The target is an acyl dehydratase from Actinomycetes.

Target sequence: MSTLDEVYQRVRAQVGTSRHDDLGRVSARDFQRFAVAAGETDPVYFDDASARAAGLPGAVAPPLFPTSVLGWDAGPPQDALRPDGTTDDEMAGLPLAGLRMMGAGQDIDFHAPVRDGTHIVRETSIEDVALKEGRSGPFLVVTLLRAYRDASGAPLATSRENLIARPEAEL

Starting minibinder sequence: MDRLEAFKDELEAYLRENYPKYRIDVEAYLDGGSLTIIVYIRPEDDEDPEEVASRILKDVEAFASLFVSRTLIKSLTIDVEVI

In silico complex, binder last:
């Protein structure tokens, strides 16, 4: 009997469930800070007039802003943190206590740019979970689907991320 | 050299410099606005290759941010494969 098999069954039971997070209204300051950190120099990210000359409604966020920054922007609530600063369900509410999580792949569709003042809602669901055998023992591959939409429901970005979950050295 | 090939070469050079213990090959394809980046790694030591692959994945995402932002990309796929 394996603790990983128990986690697998619990996560599998949650496949298809989703949660909604209100990520709030994005400011140009937020996505311009991301653009600077990413080394962006194109004026469409910084200057409304330049963006309008390029056919945009004004300065826009770089395409990867929602999935790179907003995925971590809200963070877990402070009262949900364990004493060591981790959470039991930091990834889509999964019961992953005792497992180490790491990214394994990502697919992203870009639907529309984020602008100053865009209010973003994110829906996260577990699309799949698989139990795999690796060189260092068994592990899970969890596929998370995250849909980013504005307040009207219009799509902004969709991300499908594959995560590896494996036992920490202590079990 | 076109922009995709330059991106691929720069990413490959970056990864080889930062992960010298691994044999690293990068493939990049752009078709119809869909960008696919695949990094193949061959570990030489007893390190956990999935953990190293995950670190490389984050580096590729950061590196791709500039390319995606400067090109009208409709979708992005990033995989790191241990061989």
């Amino acid at each position: 009997m394996s603790t990983l098999d128990e986690v697998y069954q619990r996560v599998r039971a949650q496949v298809g469930t989703s949660r909604h997070d209100d990520l709030g209204r994005v400011s140009a300051r937020d996505f311009q800070r991301f653009a600077v950190a990413a080394g962006e120099t194109d004026p469409v990210y910084f200057d409304d007039a330049s963006a309008r000359a390029a056919g945009l409604p004004g300065a826009v966020a770089p395409p990867l802003f929602p999935t790179s920054v907003l995925g971590w922007d809200a963070g877990p609530p402070q009262d949900a943190l364990r004493p060591d600063g981790t959470t039991d369900d930091e990834m889509a509410g999964l019961p992953l206590a005792g497992l180490r999580m790491m990214g394994a792949g990502q697919d992203i569709d870009f639907h529309a740019p984020v602008r100053d003042g865009t209010h973003i809602v994110r829906e996260t669901s577990i699309e799949d979970v698989a139990l795999k055998e690796g060189r260092s023992g068994p592990f899970l591959v969890v596929t998370l689907l995250r849909a980013y939409r504005d307040a009207s429901g219009a799509p902004l970005a969709t991300s499908r991320e594959n995560l590896i979950a494996r036992p920490e050295a202590e079990l | 050299m076109d922009r995709l090939e330059a991106f691929k070469d720069e990413l490959e050079a970056y990864l080889r410099e930062n992960y010298p213990k691994y044999r690293i090959d990068v493939e990049a394809y752009l078709d119809g606005g869909s960008l696919t980046i695949i990094v193949y790694i061959r570990p030489e030591d007893d390190e956990d290759p999935e953990e190293v692959a995950s670190r490389i994945l984050k580096d590729v995402e950061a590196f791709a941010s500039l390319f995606v932002s400067r090109t009208l990309i409709k979708s992005l796929t990033i995989d790191v494969e241990v061989i």

Every structure and binding outcome described here is a computational prediction, not a measurement.

The first trial is A64E/L66I, in the binder's second helix. Binder Ala64 grazes target Leu64, while binder Leu66 rests on target Ala38, Gly39 and Glu40. Binding is expected to stay about level with the starting design, which is retained. Glu64 remains peripheral and Ile66 only brushes the target, but contacts gained elsewhere may offset the lost packing.

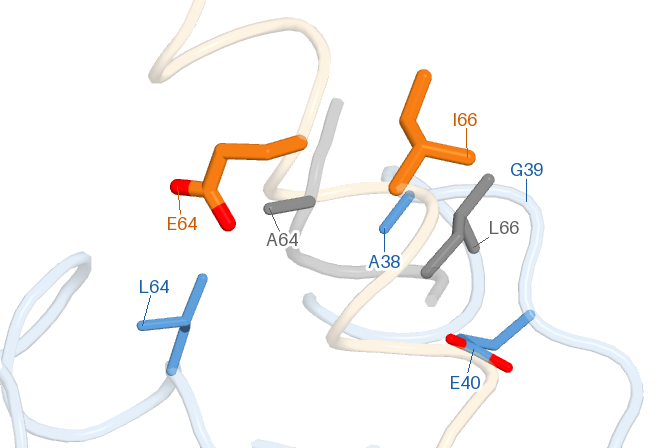
A64E/L66I beside target Ala38, Gly39, Glu40 and Leu64, with old side chains gray, new ones orange and target residues blue. In every panel, a dashed line is a polar contact in that particular model; only those that persist from model to model count as bonds in the text.

In E50F/I78E, the binder's helical Glu50 starts out salt-bridged to target Arg166 and against Ile164, and Ile78, in its third strand, pairs backbones with target Gln106. The variant ranks far lower for predicted binding and is dropped. No reliable pose emerges. Losing the salt bridge or putting charge on a hydrophobic strand position could each be responsible.

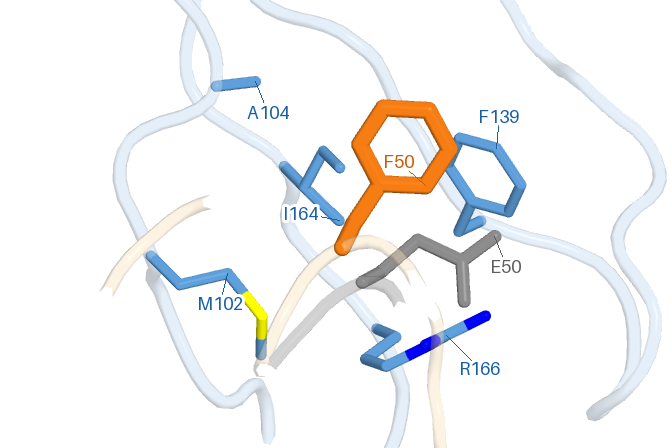
E50F, overlaid on the earlier pose, near target Met102, Ile164 and Arg166.

S75L replaces a binder strand serine lying against target Asp109. The predicted verdict is a gain, making this the best design so far. Leu75 keeps that contact, while binder Leu76 now packs against target Ile108 and binder Glu61 hydrogen-bonds to target Thr67 and Ser68. Leucine suits a strand better than serine and may help seat this edge.

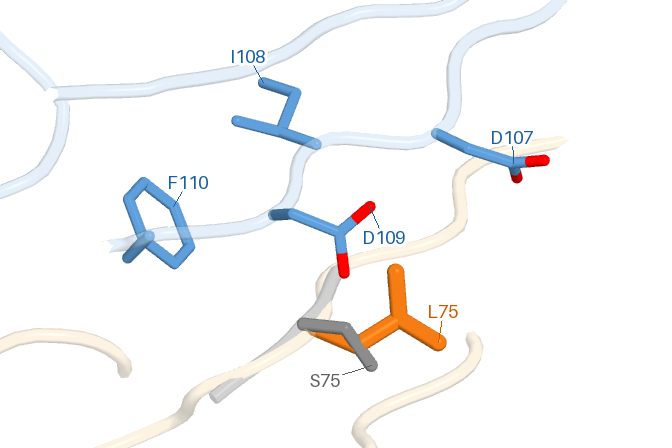
S75L beside target Asp107 to Phe110.

L75K changes that same leucine, still resting on target Asp109. Modelled binding deteriorates, so leucine stays. Lys75 forms a salt bridge with Asp109, but binder Glu61 loses both hydrogen bonds. An exposed charge pair apparently does not make up for the poorer fit elsewhere.

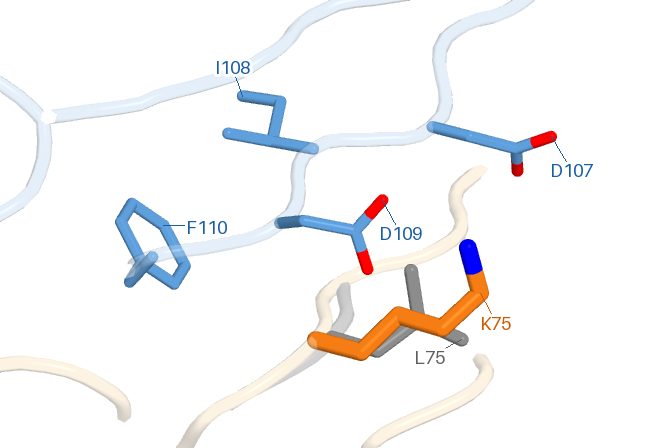
L75K beside target Asp107 to Phe110.

L57Q alters a binder helix leucine that covers target Gly103 and Gly105. Predicted binding is far weaker than for the best design so far, and the substitution is discarded. Gln57 hydrogen-bonds to the backbone of target Ala104 and Gly105, while binder Glu61 loses its bonds. Glycines leave this target strand flat and open, which probably favors a hydrophobic cover over an amide that must shed water.

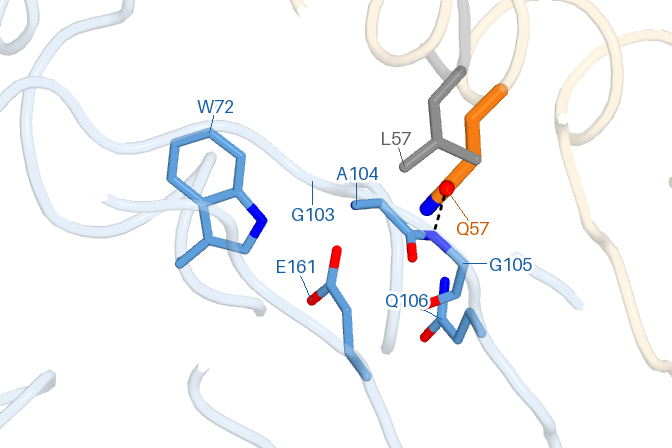
L57Q over target Gly103, Ala104 and Gly105.

L76F enlarges a binder strand residue that nestles among target Leu64, Ile108 and Phe110 and pairs backbones with Ile108. The computed hold is far looser, and Leu76 remains. Phenylalanine reaches the same partners, but binder Glu61 and Leu66 lose contacts, suggesting that the ring crowds this hydrophobic patch and shifts the helix.

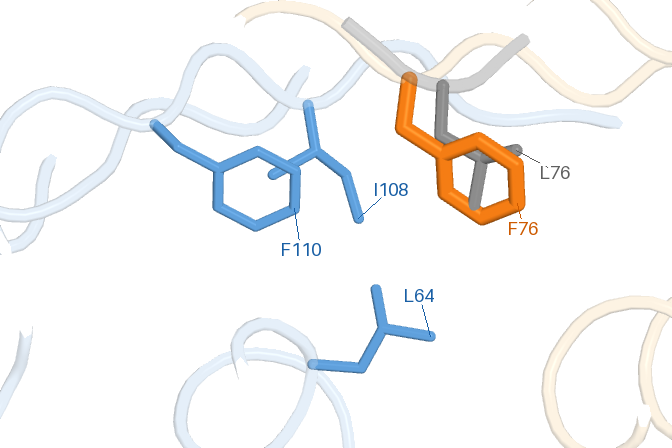
L76F among target Leu64, Ile108 and Phe110.

Next is E47A/S54D/K58R/T77S. Binder Glu47 has no steady partner, Ser54 touches target Met102 and bonds to the Gly103 backbone, Lys58 meets target Trp72 and Asp73, and Thr77 hydrogen-bonds to target Asp107. Binding is expected to fall sharply, so none is kept. The complex cannot be placed with confidence, and no single substitution can be blamed.

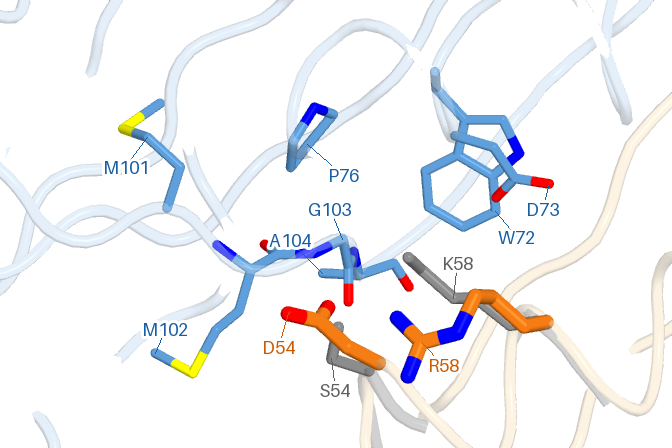
S54D and K58R, overlaid on the earlier pose, near target Trp72, Asp73, Met102 and Gly103.

E47Y changes only that unengaged binder loop glutamate. It ranks about equally with the best design so far in predicted binding and is not adopted. Tyr47 just skims target Ser136, so the position probably contributes little.

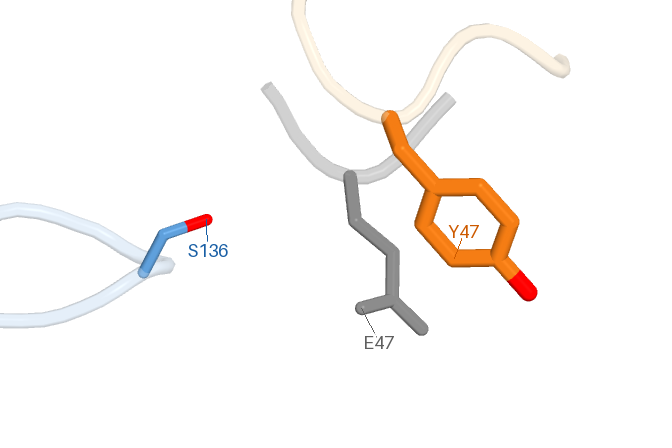
E47Y near target Ser136.

In E50D/S69W/L75N/I78T, binder Glu50 begins paired with target Arg166, Ser69 bonded to target Glu40, Leu75 against target Asp109, and Ile78 backbone-paired with target Gln106. The prediction is a loss, and the set is dropped. Asp50 and Thr78 preserve their pairings, Trp69 lies on target Tyr45, Val60 and Pro63, and Asn75 bonds to target Asp107, Ile108 and Asp109. However, the binder contacts that arrived with Leu75 disappear, making its removal a plausible but unisolated cause.

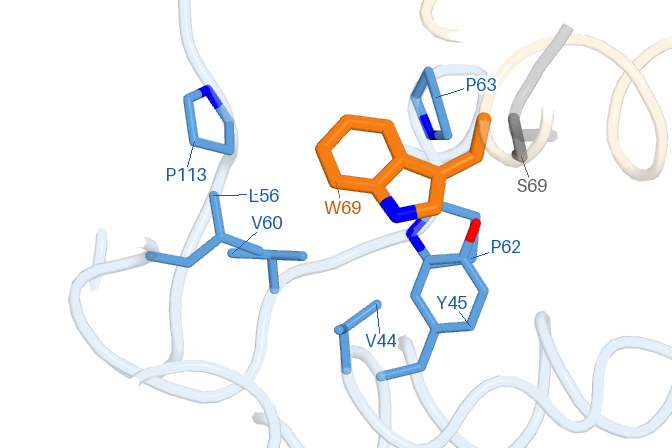
S69W beside target Tyr45, Val60 and Pro63.

K74I replaces a binder loop lysine whose backbone hydrogen-bonds to target Phe110. Predicted binding deteriorates greatly, so lysine is retained. The backbone bond survives, and only the bond from binder Glu61 to target Thr67 goes. The contacts do not explain so large a drop.

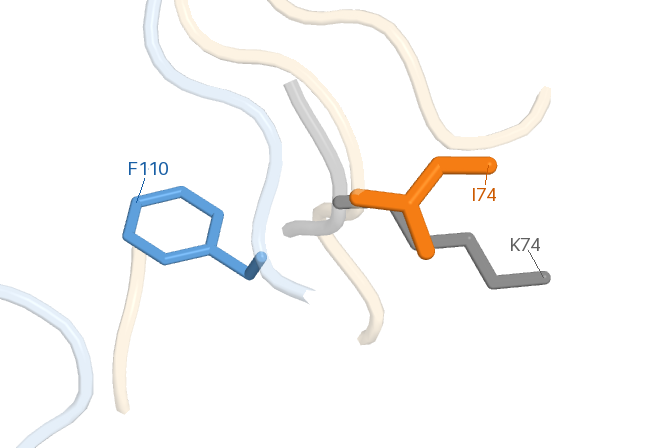
K74I beside target Phe110.

A53R/E61K/S65Q/K74R changes three helix positions and that loop. Binder Ala53 grazes target Gly103, Glu61 bonds to target Thr67 and Ser68, Ser65 lightly meets target Phe34, Ala38, Glu40 and Leu64, and Lys74 pairs with target Phe110. Modelled binding is stronger, and all four enter the best design so far. Arg53 packs against target Ala104, and Gln65 against target Phe34, Ala38 and Leu64. Lys61 lies along target Leu64 and Ile108 and bonds to Gln106 and the Thr67 backbone, while Arg74 keeps its backbone bond. Longer helix side chains likely fill gaps, though the credit cannot be divided.

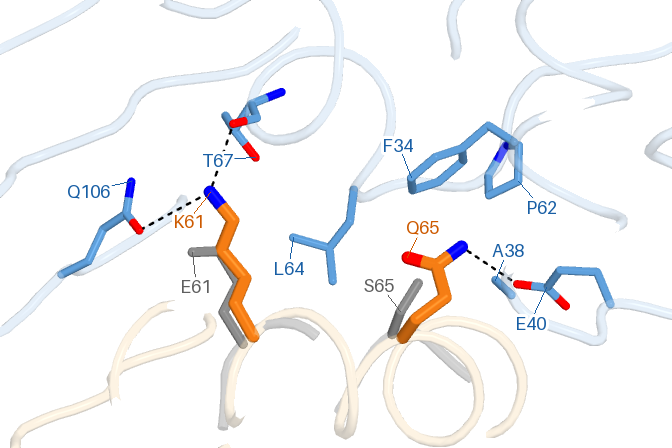
E61K and S65Q among target Phe34, Ala38, Leu64, Thr67 and Gln106.

L66K/R70Q involves the binder helix where Leu66 rests on target Gly39 and Glu40, and Arg70 brushes target Gly39 and Thr41. The predicted hold is much looser, and both are discarded. No trustworthy pose is found. Since isoleucine was tolerated at 66, that site may need hydrophobic character, but the loss of Arg70 could also matter.

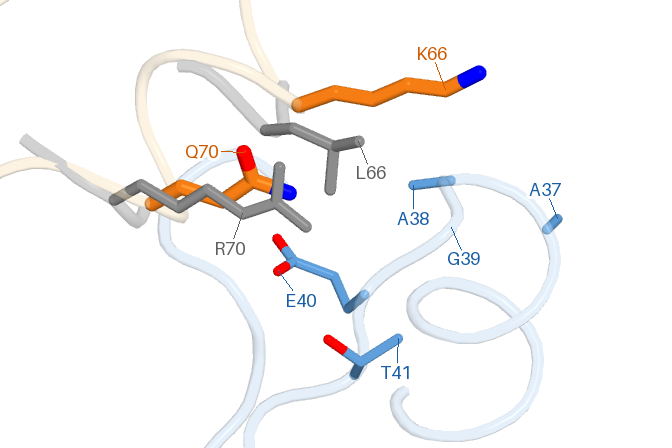
L66K/R70Q, overlaid on the earlier pose, near target Ala37 to Thr41.

In M1S/E50D, binder Met1 has no lasting target contact, whereas Glu50 salt-bridges to target Arg100 and Arg166 and touches Met102. Binding is expected to increase, and the pair becomes the best design so far. Ser1 stays unengaged and Asp50 keeps the same partners, so the contacts leave the gain unexplained. The shorter acid may hold its charge more steadily, but it was also in an earlier losing combination and is not tested alone.

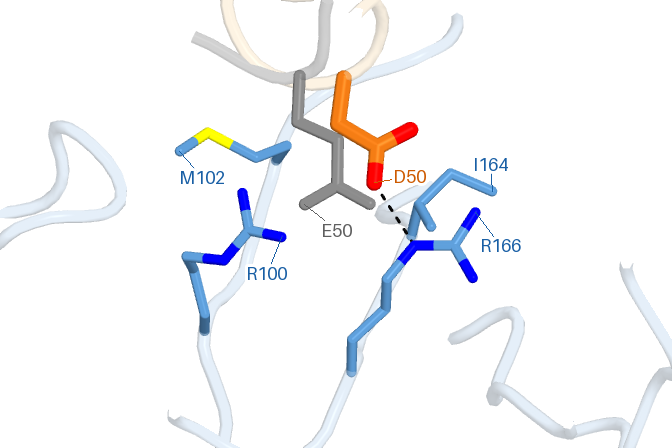
E50D beside target Arg100, Met102, Ile164 and Arg166.

R53E/K61R changes binder Arg53, which lies on target Ala104, and binder Lys61, which touches target Leu64 and Ile108, bonds to Thr67 and Gln106, and now salt-bridges to Asp73. The variant ranks far lower for predicted binding and is set aside. Its placement is uncertain. Arginine may be too bulky for the lysine's site, or the charge reversal at 53 may be at fault.

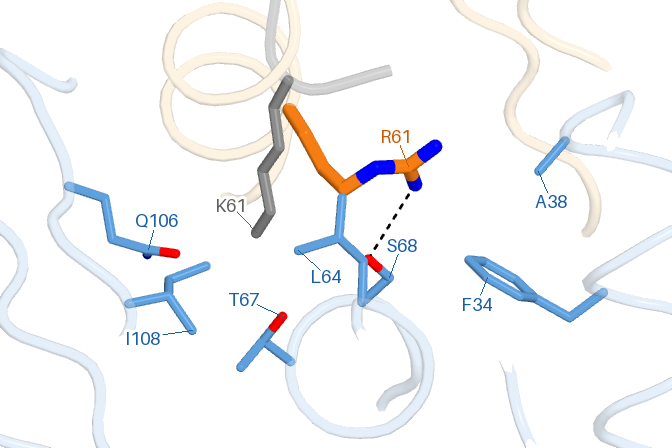
K61R near target Leu64, Thr67, Gln106 and Ile108.

In A13D/S54D, Ala13 in the binder's first helix has no steady target partner, and Ser54 touches target Met102 and bonds to the Gly103 backbone. The predicted verdict is roughly neutral, and neither is kept. Asp13 stays unengaged, while Asp54 preserves serine's contacts and adds a backbone bond to target Gly103. A small polar residue seems sufficient here.

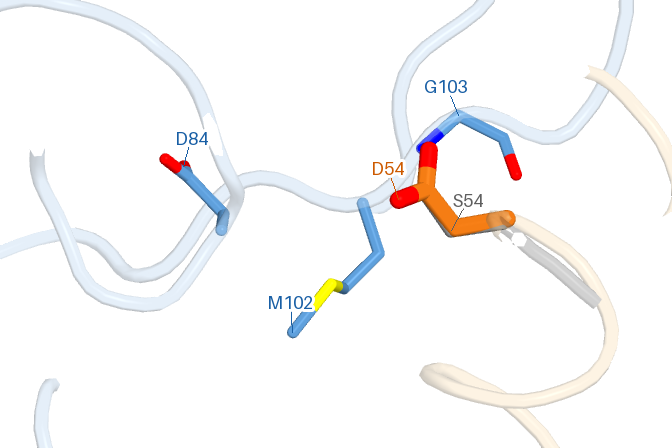
S54D beside target Asp84, Met102 and Gly103.

The best design overall carries M1S/E50D/A53R/E61K/S65Q/K74R/S75L. It is predicted to bind far better than the start, with a confidently modelled interface.

Final sequence: SDRLEAFKDELEAYLRENYPKYRIDVEAYLDGGSLTIIVYIRPEDDEDPDEVRSRILKDVKAFAQLFVSRTLIRLLTIDVEVI

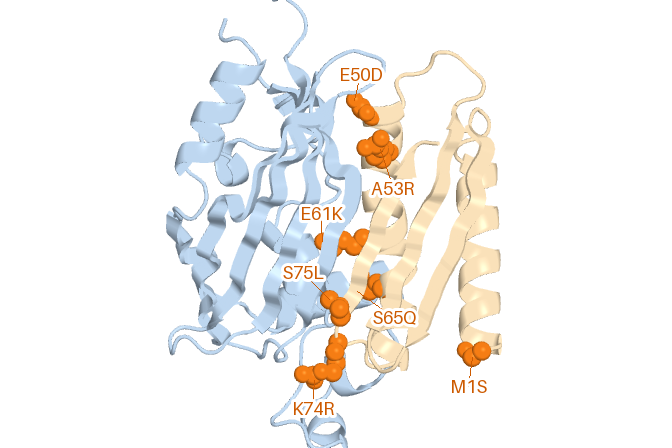
The final complex, target pale blue and binder pale orange, with side chains that differ from the start as orange spheres.

For this target, the predictions favor a binder strand and helix working together. The backbones of binder residues 74, 76, 78 and 80 pair with target Phe110, Ile108, Gln106 and Ala104. Along that edge, the favored side chains are lysine or arginine at 74 and leucine at 75 and 76.

On the binder helix, the predictions favor an acid at 50 facing target Arg100 and Arg166, a small polar residue at 54, and leucine at 57 over target Gly103 to Gly105. Arg53, Lys61 and Gln65 are supported as a group, with binder Lys61 reaching across hydrophobic surface to polar partners. Binder Leu66 covers target Gly39 and Glu40, and binder Val68 meets target Pro63 and Phe110.

The clearest things to avoid are glutamine at binder position 57, isoleucine at 74, lysine at 75 and phenylalanine at 76. Trading a well-fitting leucine for an extra hydrogen bond or salt bridge repeatedly lowers predicted binding.